# Reading a Binder Interface, Substitution by Substitution

The target is a DUF721 domain-containing protein from a candidate division Zixibacteria bacterium.

Target sequence: MAREPEKIGGLIAGYLDKLGFSSRLGKQEAVLHWSEIVGPRIAQETQAVRIDGDTLVVKVTQAAWRQQLSFLKGELLAKLDSKLEKGCIKDIRFI

Starting design of the binder: SPKLERLKAKAFEKEGEFYAVAIRVIKKGGPNVSEKEAEELEQAYVNARRALIAYEKQKEKEQ

A model of the two together, with the target as the first chain:
Amino acid sequence: MAREPEKIGGLIAGYLDKLGFSSRLGKQEAVLHWSEIVGPRIAQETQAVRIDGDTLVVKVTQAAWRQQLSFLKGELLAKLDSKLEKGCIKDIRFI
Amino acid sequence: SPKLERLKAKAFEKEGEFYAVAIRVIKKGGPNVSEKEAEELEQAYVNARRALIAYEKQKEKEQ
């Protein structure tokens, strides 16, 4: 079935979403904006490294911070949701 | 700033290239080659965005 290019735009966007392409770049915004989202104190002790599926992987410079940040995970996820598309990042893994 | 505009243009270019690959995946139905290319373009987009962000932060310190 032939489709007009302008009317196909929504179908292509839908296919991109189903394949996860459009959300992949959106998830990278979590890596790019980590310092802004968490603030300077946490940013000094952490580095957002990559996206693994729906999980943001964050390197922590000191082991003591790892436990504290794990306790704060819910708050950090809420900050990510407010900055990014809601539900885009579902978990944070501290390494 | 001419450097700022070049960095913005690079990020926009890589974003567009990523979406062009995604369209090819849809049309051909074969994700194998397109997935590797999509991963490379995704990383190129991230790198271009990092350079842009770093430049903006440096200019804030200088101005």

Every structure and every outcome below is computed, not measured; no experiment has yet tested any of these effects.

## Both helices near F21 and R24

Trial 1. The starting design is the first running best. Does combining V25M in the binder's helix 1 with E35W and E42W in helix 2 leave binding intact?

Prediction: No, the combination impairs binding. In the running best, V25 rests against the target's F21, while E35 and E42 both form salt bridges with the target's R24. E42 also touches L25 and hydrogen-bonds to Q28. The variant cannot be placed reliably, so its new contacts can't be read. A likely factor is that tryptophan carries no negative charge to pair with R24, but the three substitutions are not separated. The starting design stays the running best.

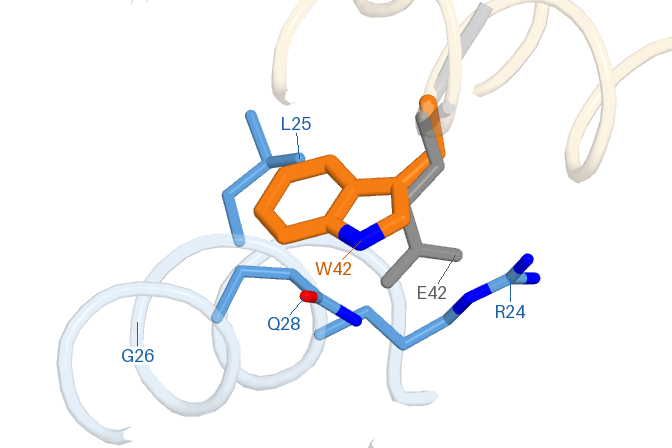
Close-up of E42W laid onto the earlier design's pose, with the old side chain gray, the new one orange, and the target's R24, L25, G26 and Q28 blue. In every panel, a dashed line is a polar contact in that particular model; the description keeps to bonds found in a majority of the models.

Trial 2. Does the V25A variant, a single substitution in helix 1, bind the target less well than the running best?

Prediction: No, it binds far better. V25 touches the target's F21, and the shorter A25 has no steady contact of its own. Two other binder residues, Y19 and V33, now reach F21, while A22 lets go of the target's L16. The neighbors probably make up for the lost valine contact, though the contacts alone don't explain so large a gain. V25A is carried forward in the new running best.

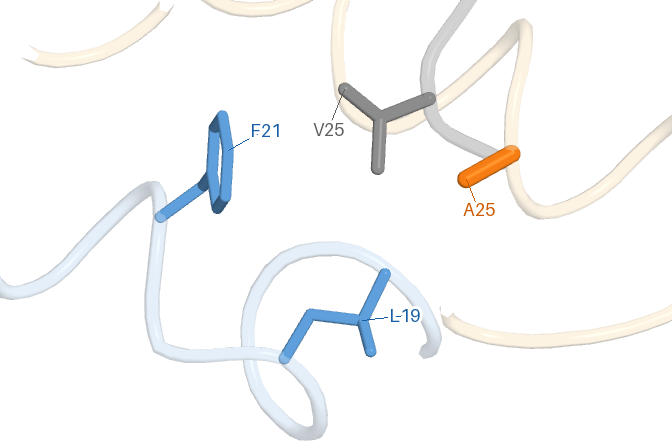
Close-up of V25A beside the target's L19 and F21.

Trial 3. How would G16A, in helix 1, change the binder's engagement with the target?

Prediction: It weakens engagement. Neither G16 nor A16 has a steady contact with the target, so the contacts give no reason for the drop. Alanine usually suits a helix better than glycine, so that general rule doesn't account for it either. The running best keeps G16.

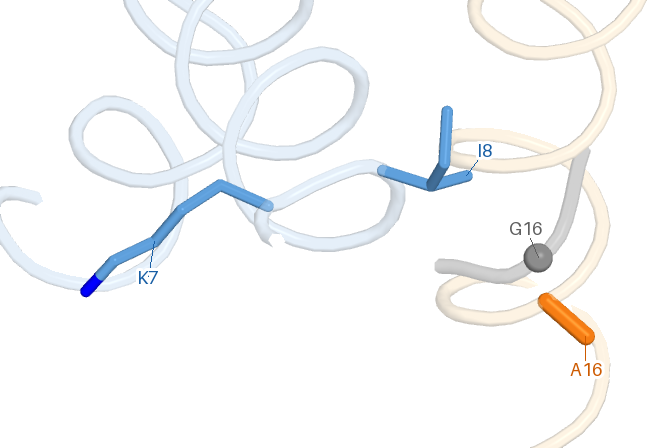
Close-up of G16A, with the target's K7 and I8 drawn.

Trial 4. Determine whether the variant with E15Q in helix 1 and A38I and E42M in helix 2 retains, exceeds, or falls short of the binding of the running best.

Prediction: It falls far short. Beforehand, E15 lies against the target's L25, A38 meets F21, and E42 pairs with R24 while also contacting L25 and Q28. The model finds no dependable arrangement for the variant. Methionine is uncharged and cannot replace E42's salt bridge, which may contribute, but this trial can't divide the blame among the three. The running best is unchanged.

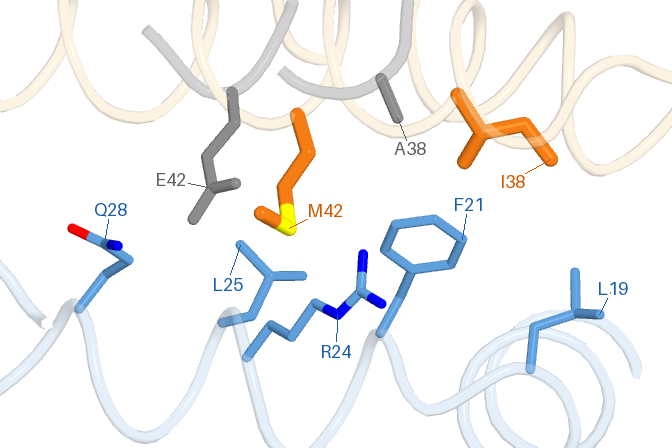
Close-up of A38I and E42M near the target's L19, F21, R24, L25 and Q28.

## Helix 1 against L16, F21 and L25

Trial 5. Can I order E15Q, by itself this time, without worrying about losing binding?

Prediction: Yes, binding should hold steady. E15 rests on the target's L25, and Q15 only grazes it. Glutamine is close to glutamate in size but has no charge, so neither the charge nor the fuller contact seems to matter much here. It also suggests that the large loss in trial 4 owes more to A38I, E42M or the combination. With no clear gain, E15 stays in the running best.

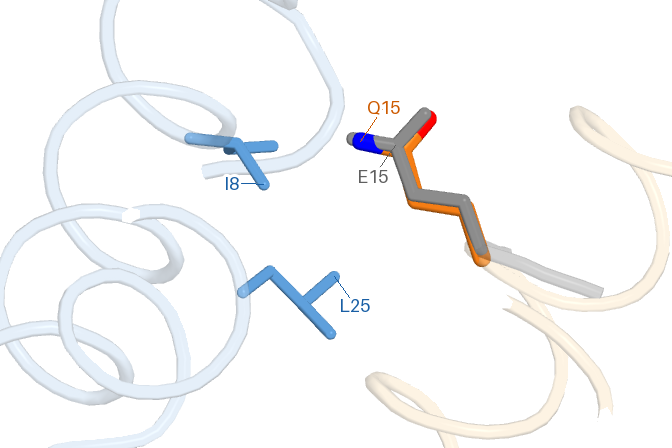
Close-up of E15Q, with the target's I8 and L25 drawn.

Trial 6. Does the set K10R, F12L and Y19L, all in helix 1, leave binding intact?

Prediction: No, it impairs binding badly. K10 and F12 have no steady contact with the target to begin with. Y19 has many, touching L16, F21, S22 and L25. No trustworthy pose emerges for the variant. Leucine lacks tyrosine's aromatic ring, so Y19L is a plausible source of the loss, although the other two substitutions were not tested apart from it. The running best keeps all three original residues.

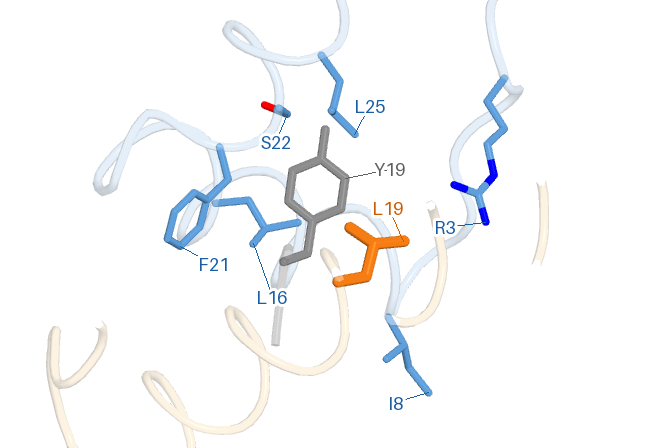
Close-up of Y19L, with the target's R3, I8, L16, F21, S22 and L25 drawn.

Trial 7. Does the V21I variant, changed only in helix 1, bind the target less well than the running best?

Prediction: Yes, less well. The binder's V21 sits against the target's F21, and I21 makes only a marginal contact with the same residue. Isoleucine is larger than valine, and the extra bulk probably fits this spot poorly. Since nothing else changes, the predicted loss belongs to this substitution. V21 remains in the running best.

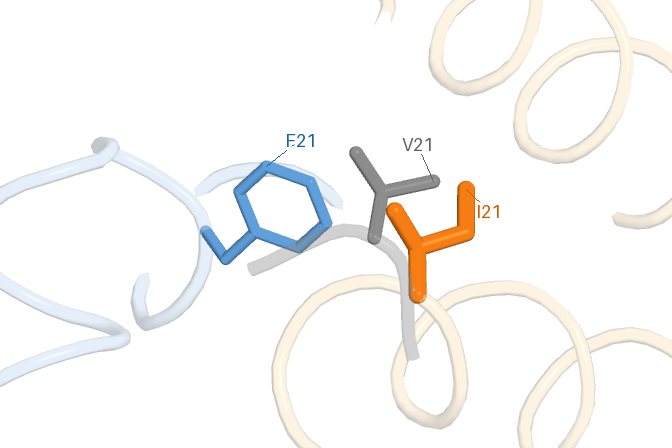
Close-up of V21I beside the target's F21.

Trial 8. How would Y19I in helix 1, together with E35A and A38K in helix 2, change the binder's engagement with the target?

Prediction: It weakens engagement severely. The running best uses Y19 to touch the target's L16, F21, S22 and L25, E35 to pair with R24, and A38 to meet F21. The variant's placement is too uncertain to show what replaces these contacts. Alanine has no charge to offer R24, which may be part of the cost, but the three effects remain entangled. The running best does not change.

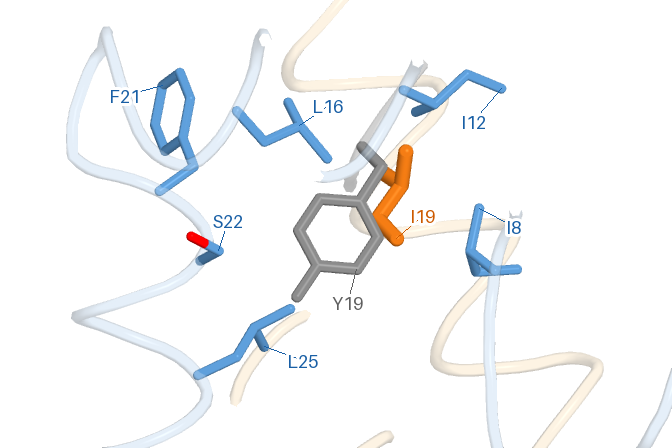
Close-up of Y19I, with the target's I8, I12, L16, F21, S22 and L25 drawn.

## The target's stretch from R3 to I8

Trial 9. Determine whether the variant with F12L and A25I in helix 1 and A48F in helix 2 retains, exceeds, or falls short of the binding of the running best.

Prediction: It exceeds it. None of the three original residues has a steady contact with the target. Now L12 meets P5, I25 reaches F21, and F48 lightly brushes E6 and I8. The binder also shifts, so that K8 touches P5 and forms a salt bridge with E4, while E15 loses L25 and F18 loses F21 and R24. The added nonpolar side chains probably help, but credit can't be assigned to any one of them. All three substitutions enter the new running best.

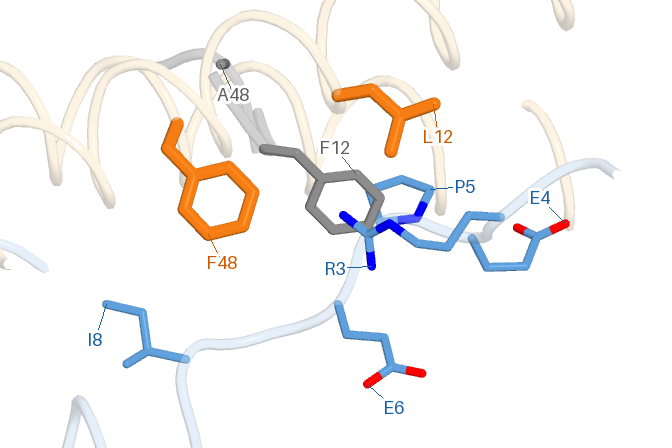
Close-up of F12L and A48F, with the old binder laid onto the new pose and the target's R3, E4, P5, E6 and I8 drawn.

Trial 10. Can I order K8S and I23V in helix 1 with V46Y in helix 2 without worrying about losing binding?

Prediction: Yes, binding should hold steady. S8 gives up K8's salt bridge with the target's E4 and only skims P5. V23 touches I12 as lightly as I23 did. Y46 trades V46's contact with Q28 for V31 and L32, and I53 gains L32. Elsewhere, E15 loses its hydrogen bond to the backbone of E6, A38 loses F21, and Y55 loses its hydrogen bond to E4. The new nonpolar contacts may offset the lost polar ones. The running best is kept.

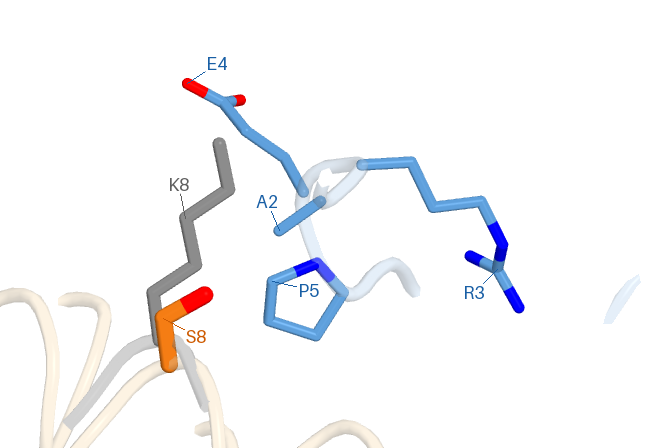
Close-up of K8S, with the target's A2, R3, E4 and P5 drawn.

Trial 11. Does the trio I25A in helix 1, V46I and E60A in helix 2 leave binding intact?

Prediction: No, it impairs binding. I25 contacts the target's F21, whereas A25 barely meets L19. I46 holds Q28 just as V46 did, and position 60 has no steady contact either way. L12 picks up R3. Alanine is probably too short to replace isoleucine in this pose. Alanine did well at the same position in trial 2, but there it replaced valine in a different pose, and here it comes with two other changes. The running best keeps I25, V46 and E60.

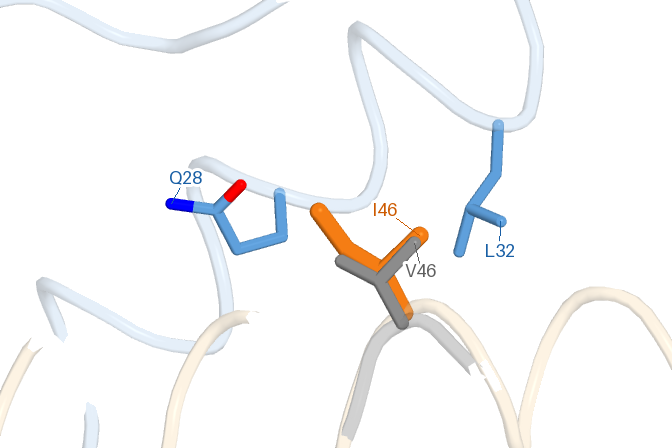
Close-up of V46I, with the target's Q28 and L32 drawn.

Trial 12. Does the variant with L12M in helix 1 and Y45D and F48L in helix 2 bind the target less well than the running best?

Prediction: Yes, far less well. M12 keeps L12's contact with the target's P5, and position 48 has only faint contacts before and after. Y45 changes most: it touches I8, L25, Q28 and E29 and hydrogen-bonds to E29, while D45 retains only L25. L41 gains L16. Aspartate is much smaller than tyrosine and has no ring, a likely reason for the loss, though the trial doesn't isolate it. The running best stands.

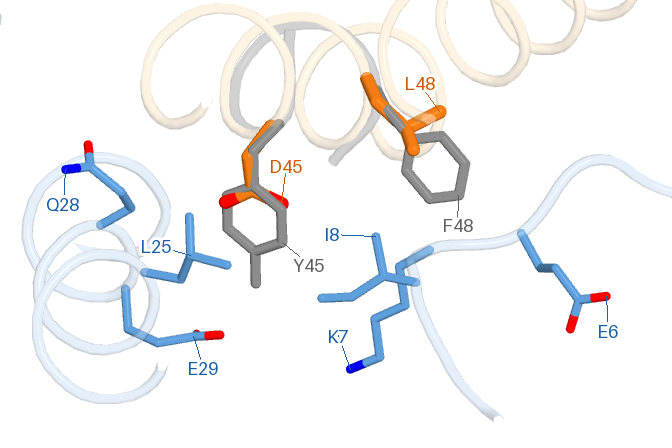
Close-up of Y45D and F48L, with the target's E6, K7, I8, L25, Q28 and E29 drawn.

Trial 13. How would E15Q and G16A in helix 1, joined by L52E in helix 2, change the binder's engagement with the target?

Prediction: It strengthens engagement. E15 gives up a salt bridge with the target's R3 and a hydrogen bond to the backbone of E6. L52 gives up P5 and K7, and K8 loses E4 and P5. In return, Y19 meets G9, I23 meets I12, and I53 meets L32. The nonpolar contacts gained by I23 and I53 may outweigh what is lost near the start of the target's chain. G16A was unfavorable alone in trial 3, so its effect seems to depend on its surroundings. All three substitutions join the new running best.

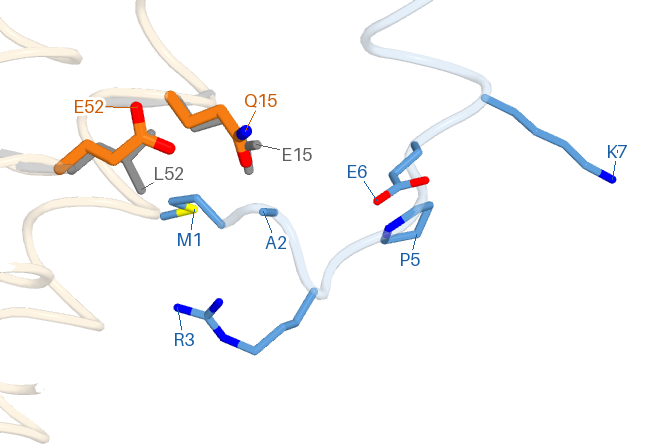
Close-up of E15Q and L52E, with the target's M1, A2, R3, P5, E6 and K7 drawn.

Trial 14. Determine whether the variant with E39Q, F48A and E52L, all in helix 2, retains, exceeds, or falls short of the binding of the running best.

Prediction: It falls far short. Position 39 grazes the target's R24 before and after, and positions 48 and 52 have no steady contact in either design. Yet the binder moves: F18 gains F21 and R24, and Y19 gains L25, while Y19 loses G9, A22 loses L16 and I23 loses I12. The harm seems to come through this shift, but the contacts don't show which substitution causes it. The running best remains in place.

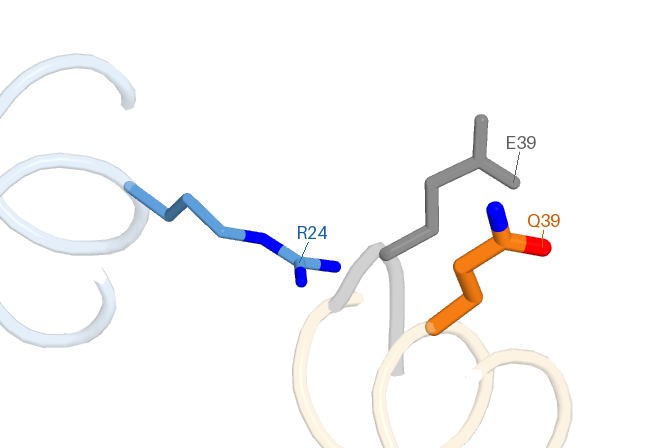
Close-up of E39Q beside the target's R24.

## Helix 2 along F21, R24 and E29

Trial 15. Can I order L41I, a lone substitution in helix 2, without worrying about losing binding?

Prediction: No, binding likely drops. L41 touches the target's F21 and L25. I41 keeps F21 but exchanges L25 for L16, and I25 in helix 1 loses F21. Leucine and isoleucine are equally greasy and equal in size, so the difference probably lies in their branching, which gives them different shapes. L41 stays in the running best.

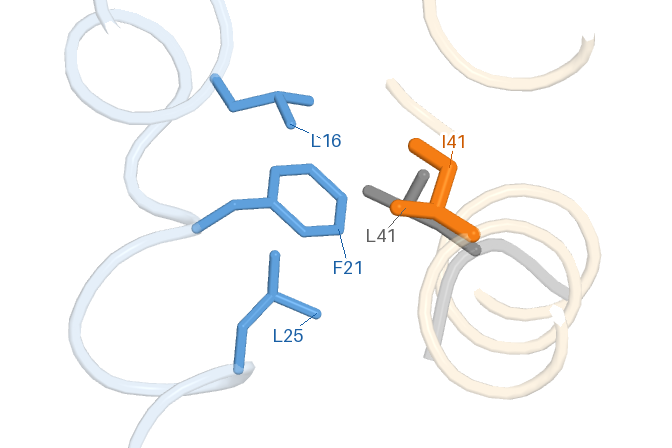
Close-up of L41I, with the target's L16, F21 and L25 drawn.

Trial 16. Does Y55W, in helix 2, leave binding intact?

Prediction: Yes, essentially untouched. Neither Y55 nor W55 has a steady contact with the target, so exchanging one aromatic side chain for another has little to disturb. The running best keeps Y55.

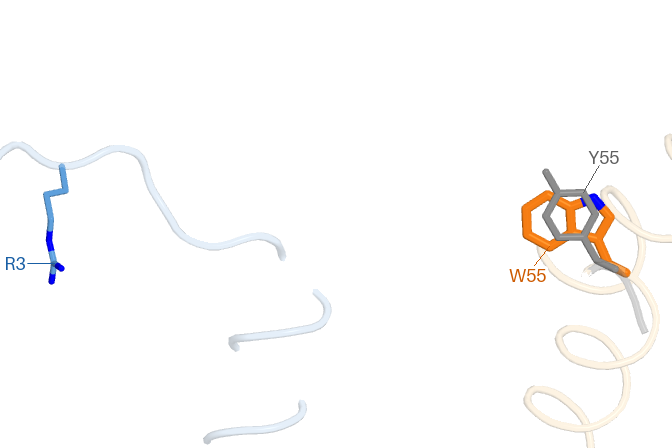
Close-up of Y55W, with the target's R3 drawn.

Trial 17. Does the variant with L12E in helix 1 and E35Q and E42K in helix 2 bind the target less well than the running best?

Prediction: Yes, less well. Position 12 has no steady contact before or after. E35 and E42 both form salt bridges with the target's R24; Q35 makes no steady contact, and K42 turns to Q28. I53 also loses L32. Neutral glutamine and positive lysine cannot pair with a positive arginine, which probably explains part of the drop, though not which substitution costs more. Both glutamates stay in the running best.

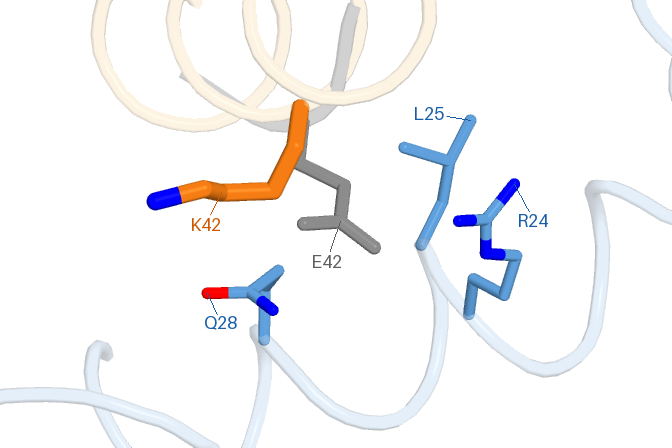
Close-up of E42K, with the target's R24, L25 and Q28 drawn.

Trial 18. How would Y19L in helix 1, with A38K and L41F in helix 2, change the binder's engagement with the target?

Prediction: It weakens engagement severely. L19 swaps Y19's contact with the target's G9 for I8 and keeps I12. F41 holds F21 and L25 and adds L16. K38 still meets F21 but now lies close to R24. K8 gains A2, R3 and E4, while A22 loses L16 and I23 loses I12. Two positive charges near each other, K38 and R24, are a plausible problem, but the three substitutions came together. The running best is retained.

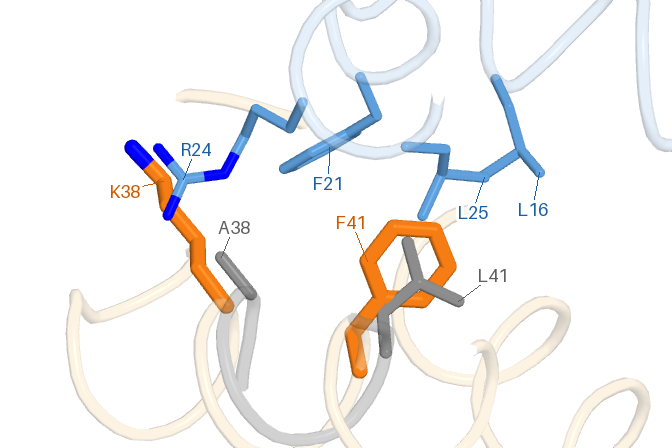
Close-up of A38K and L41F, with the target's L16, F21, R24 and L25 drawn.

Trial 19. Determine whether the variant with E35D, Y45E and K59N, all in helix 2, retains, exceeds, or falls short of the binding of the running best.

Prediction: It falls far short. E35 pairs with the target's R24, but the shorter D35 has no steady contact. Y45 touches L25, Q28 and E29 and hydrogen-bonds to E29, while E45 keeps only L25 and places its negative charge near that of E29. Position 59 is free of steady contacts throughout, and L41 gains L16. Repulsion at E29 probably contributes, but it can't be separated from the loss at position 35. The running best is unchanged.

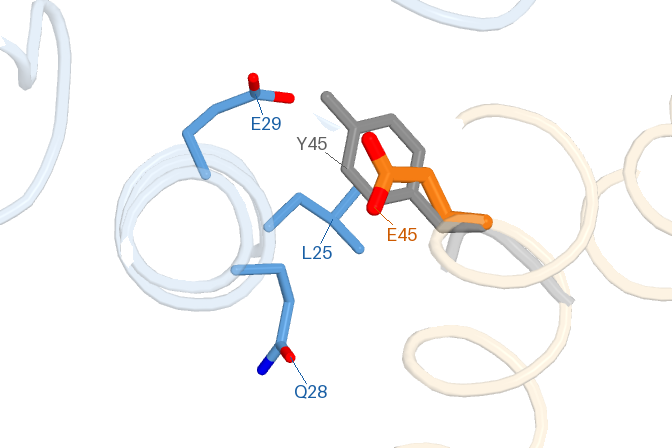
Close-up of Y45E, with the target's L25, Q28 and E29 drawn.

## The final design

The overall best is the design carried forward from trial 13. It differs from the starting design by F12L, E15Q, G16A, V25I, A48F and L52E, and it is predicted to bind far better.

Final design: SPKLERLKAKALEKQAEFYAVAIRIIKKGGPNVSEKEAEELEQAYVNFRRAEIAYEKQKEKEQ

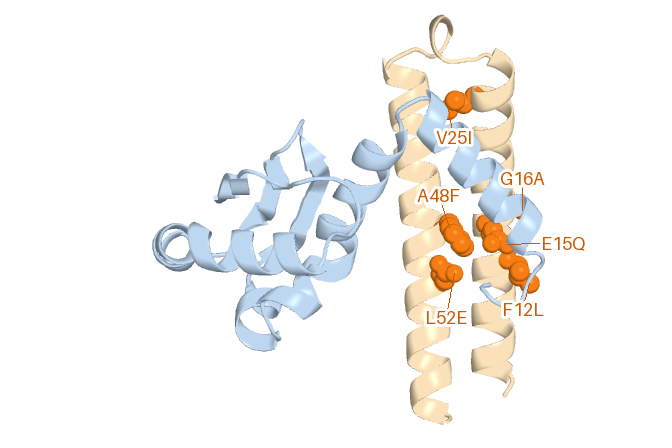
The whole final complex, with the target pale blue, the binder pale orange, and the side chains that differ from the start shown as orange spheres.

## What this target wants from a binder

The predictions favor a nonpolar helix 1. In the final model, A22, I23 and I26 cover the target's I12, Y15 and L16, and I25 meets F21. Valine at 21 is preferred to isoleucine, a result from a single substitution. Tyrosine at 19 also looks worth keeping, since every trial that replaced it with leucine or isoleucine lost badly, though always alongside other changes. Position 25 depends on context: alanine beat valine early, isoleucine arrived in a favorable set, and a return to alanine came in an unfavorable one.

In helix 2, the target's R24 calls for negative charge. Glutamates at 35 and 42 supply it, and every set that replaced either one fared worse, including the set with the shorter aspartate at 35. Leucine suits position 41; isoleucine alone was unfavorable, and phenylalanine appeared only in a losing set. Small alanine at 38 meets F21, while isoleucine and lysine there came only in losing sets. Tyrosine at 45 serves L25, Q28 and E29. Further along, R49 pairs with E29, and R49, R50 and I53 reach L32, but none of these three was varied.

Some positions look forgiving: glutamine at 15 and tryptophan at 55 changed little on their own. Positions 12, 16, 48 and 52 have no steady contact in the final model, yet changes there accompanied both gains and losses, so they are best judged in context.

The predictions advise against positive charge facing R24, acidic side chains at 45 near E29, and extra bulk at 21. They also suggest that contacts with the target's first few residues matter less than a good fit along its helices, because the final design gave up several of the former and still came out ahead.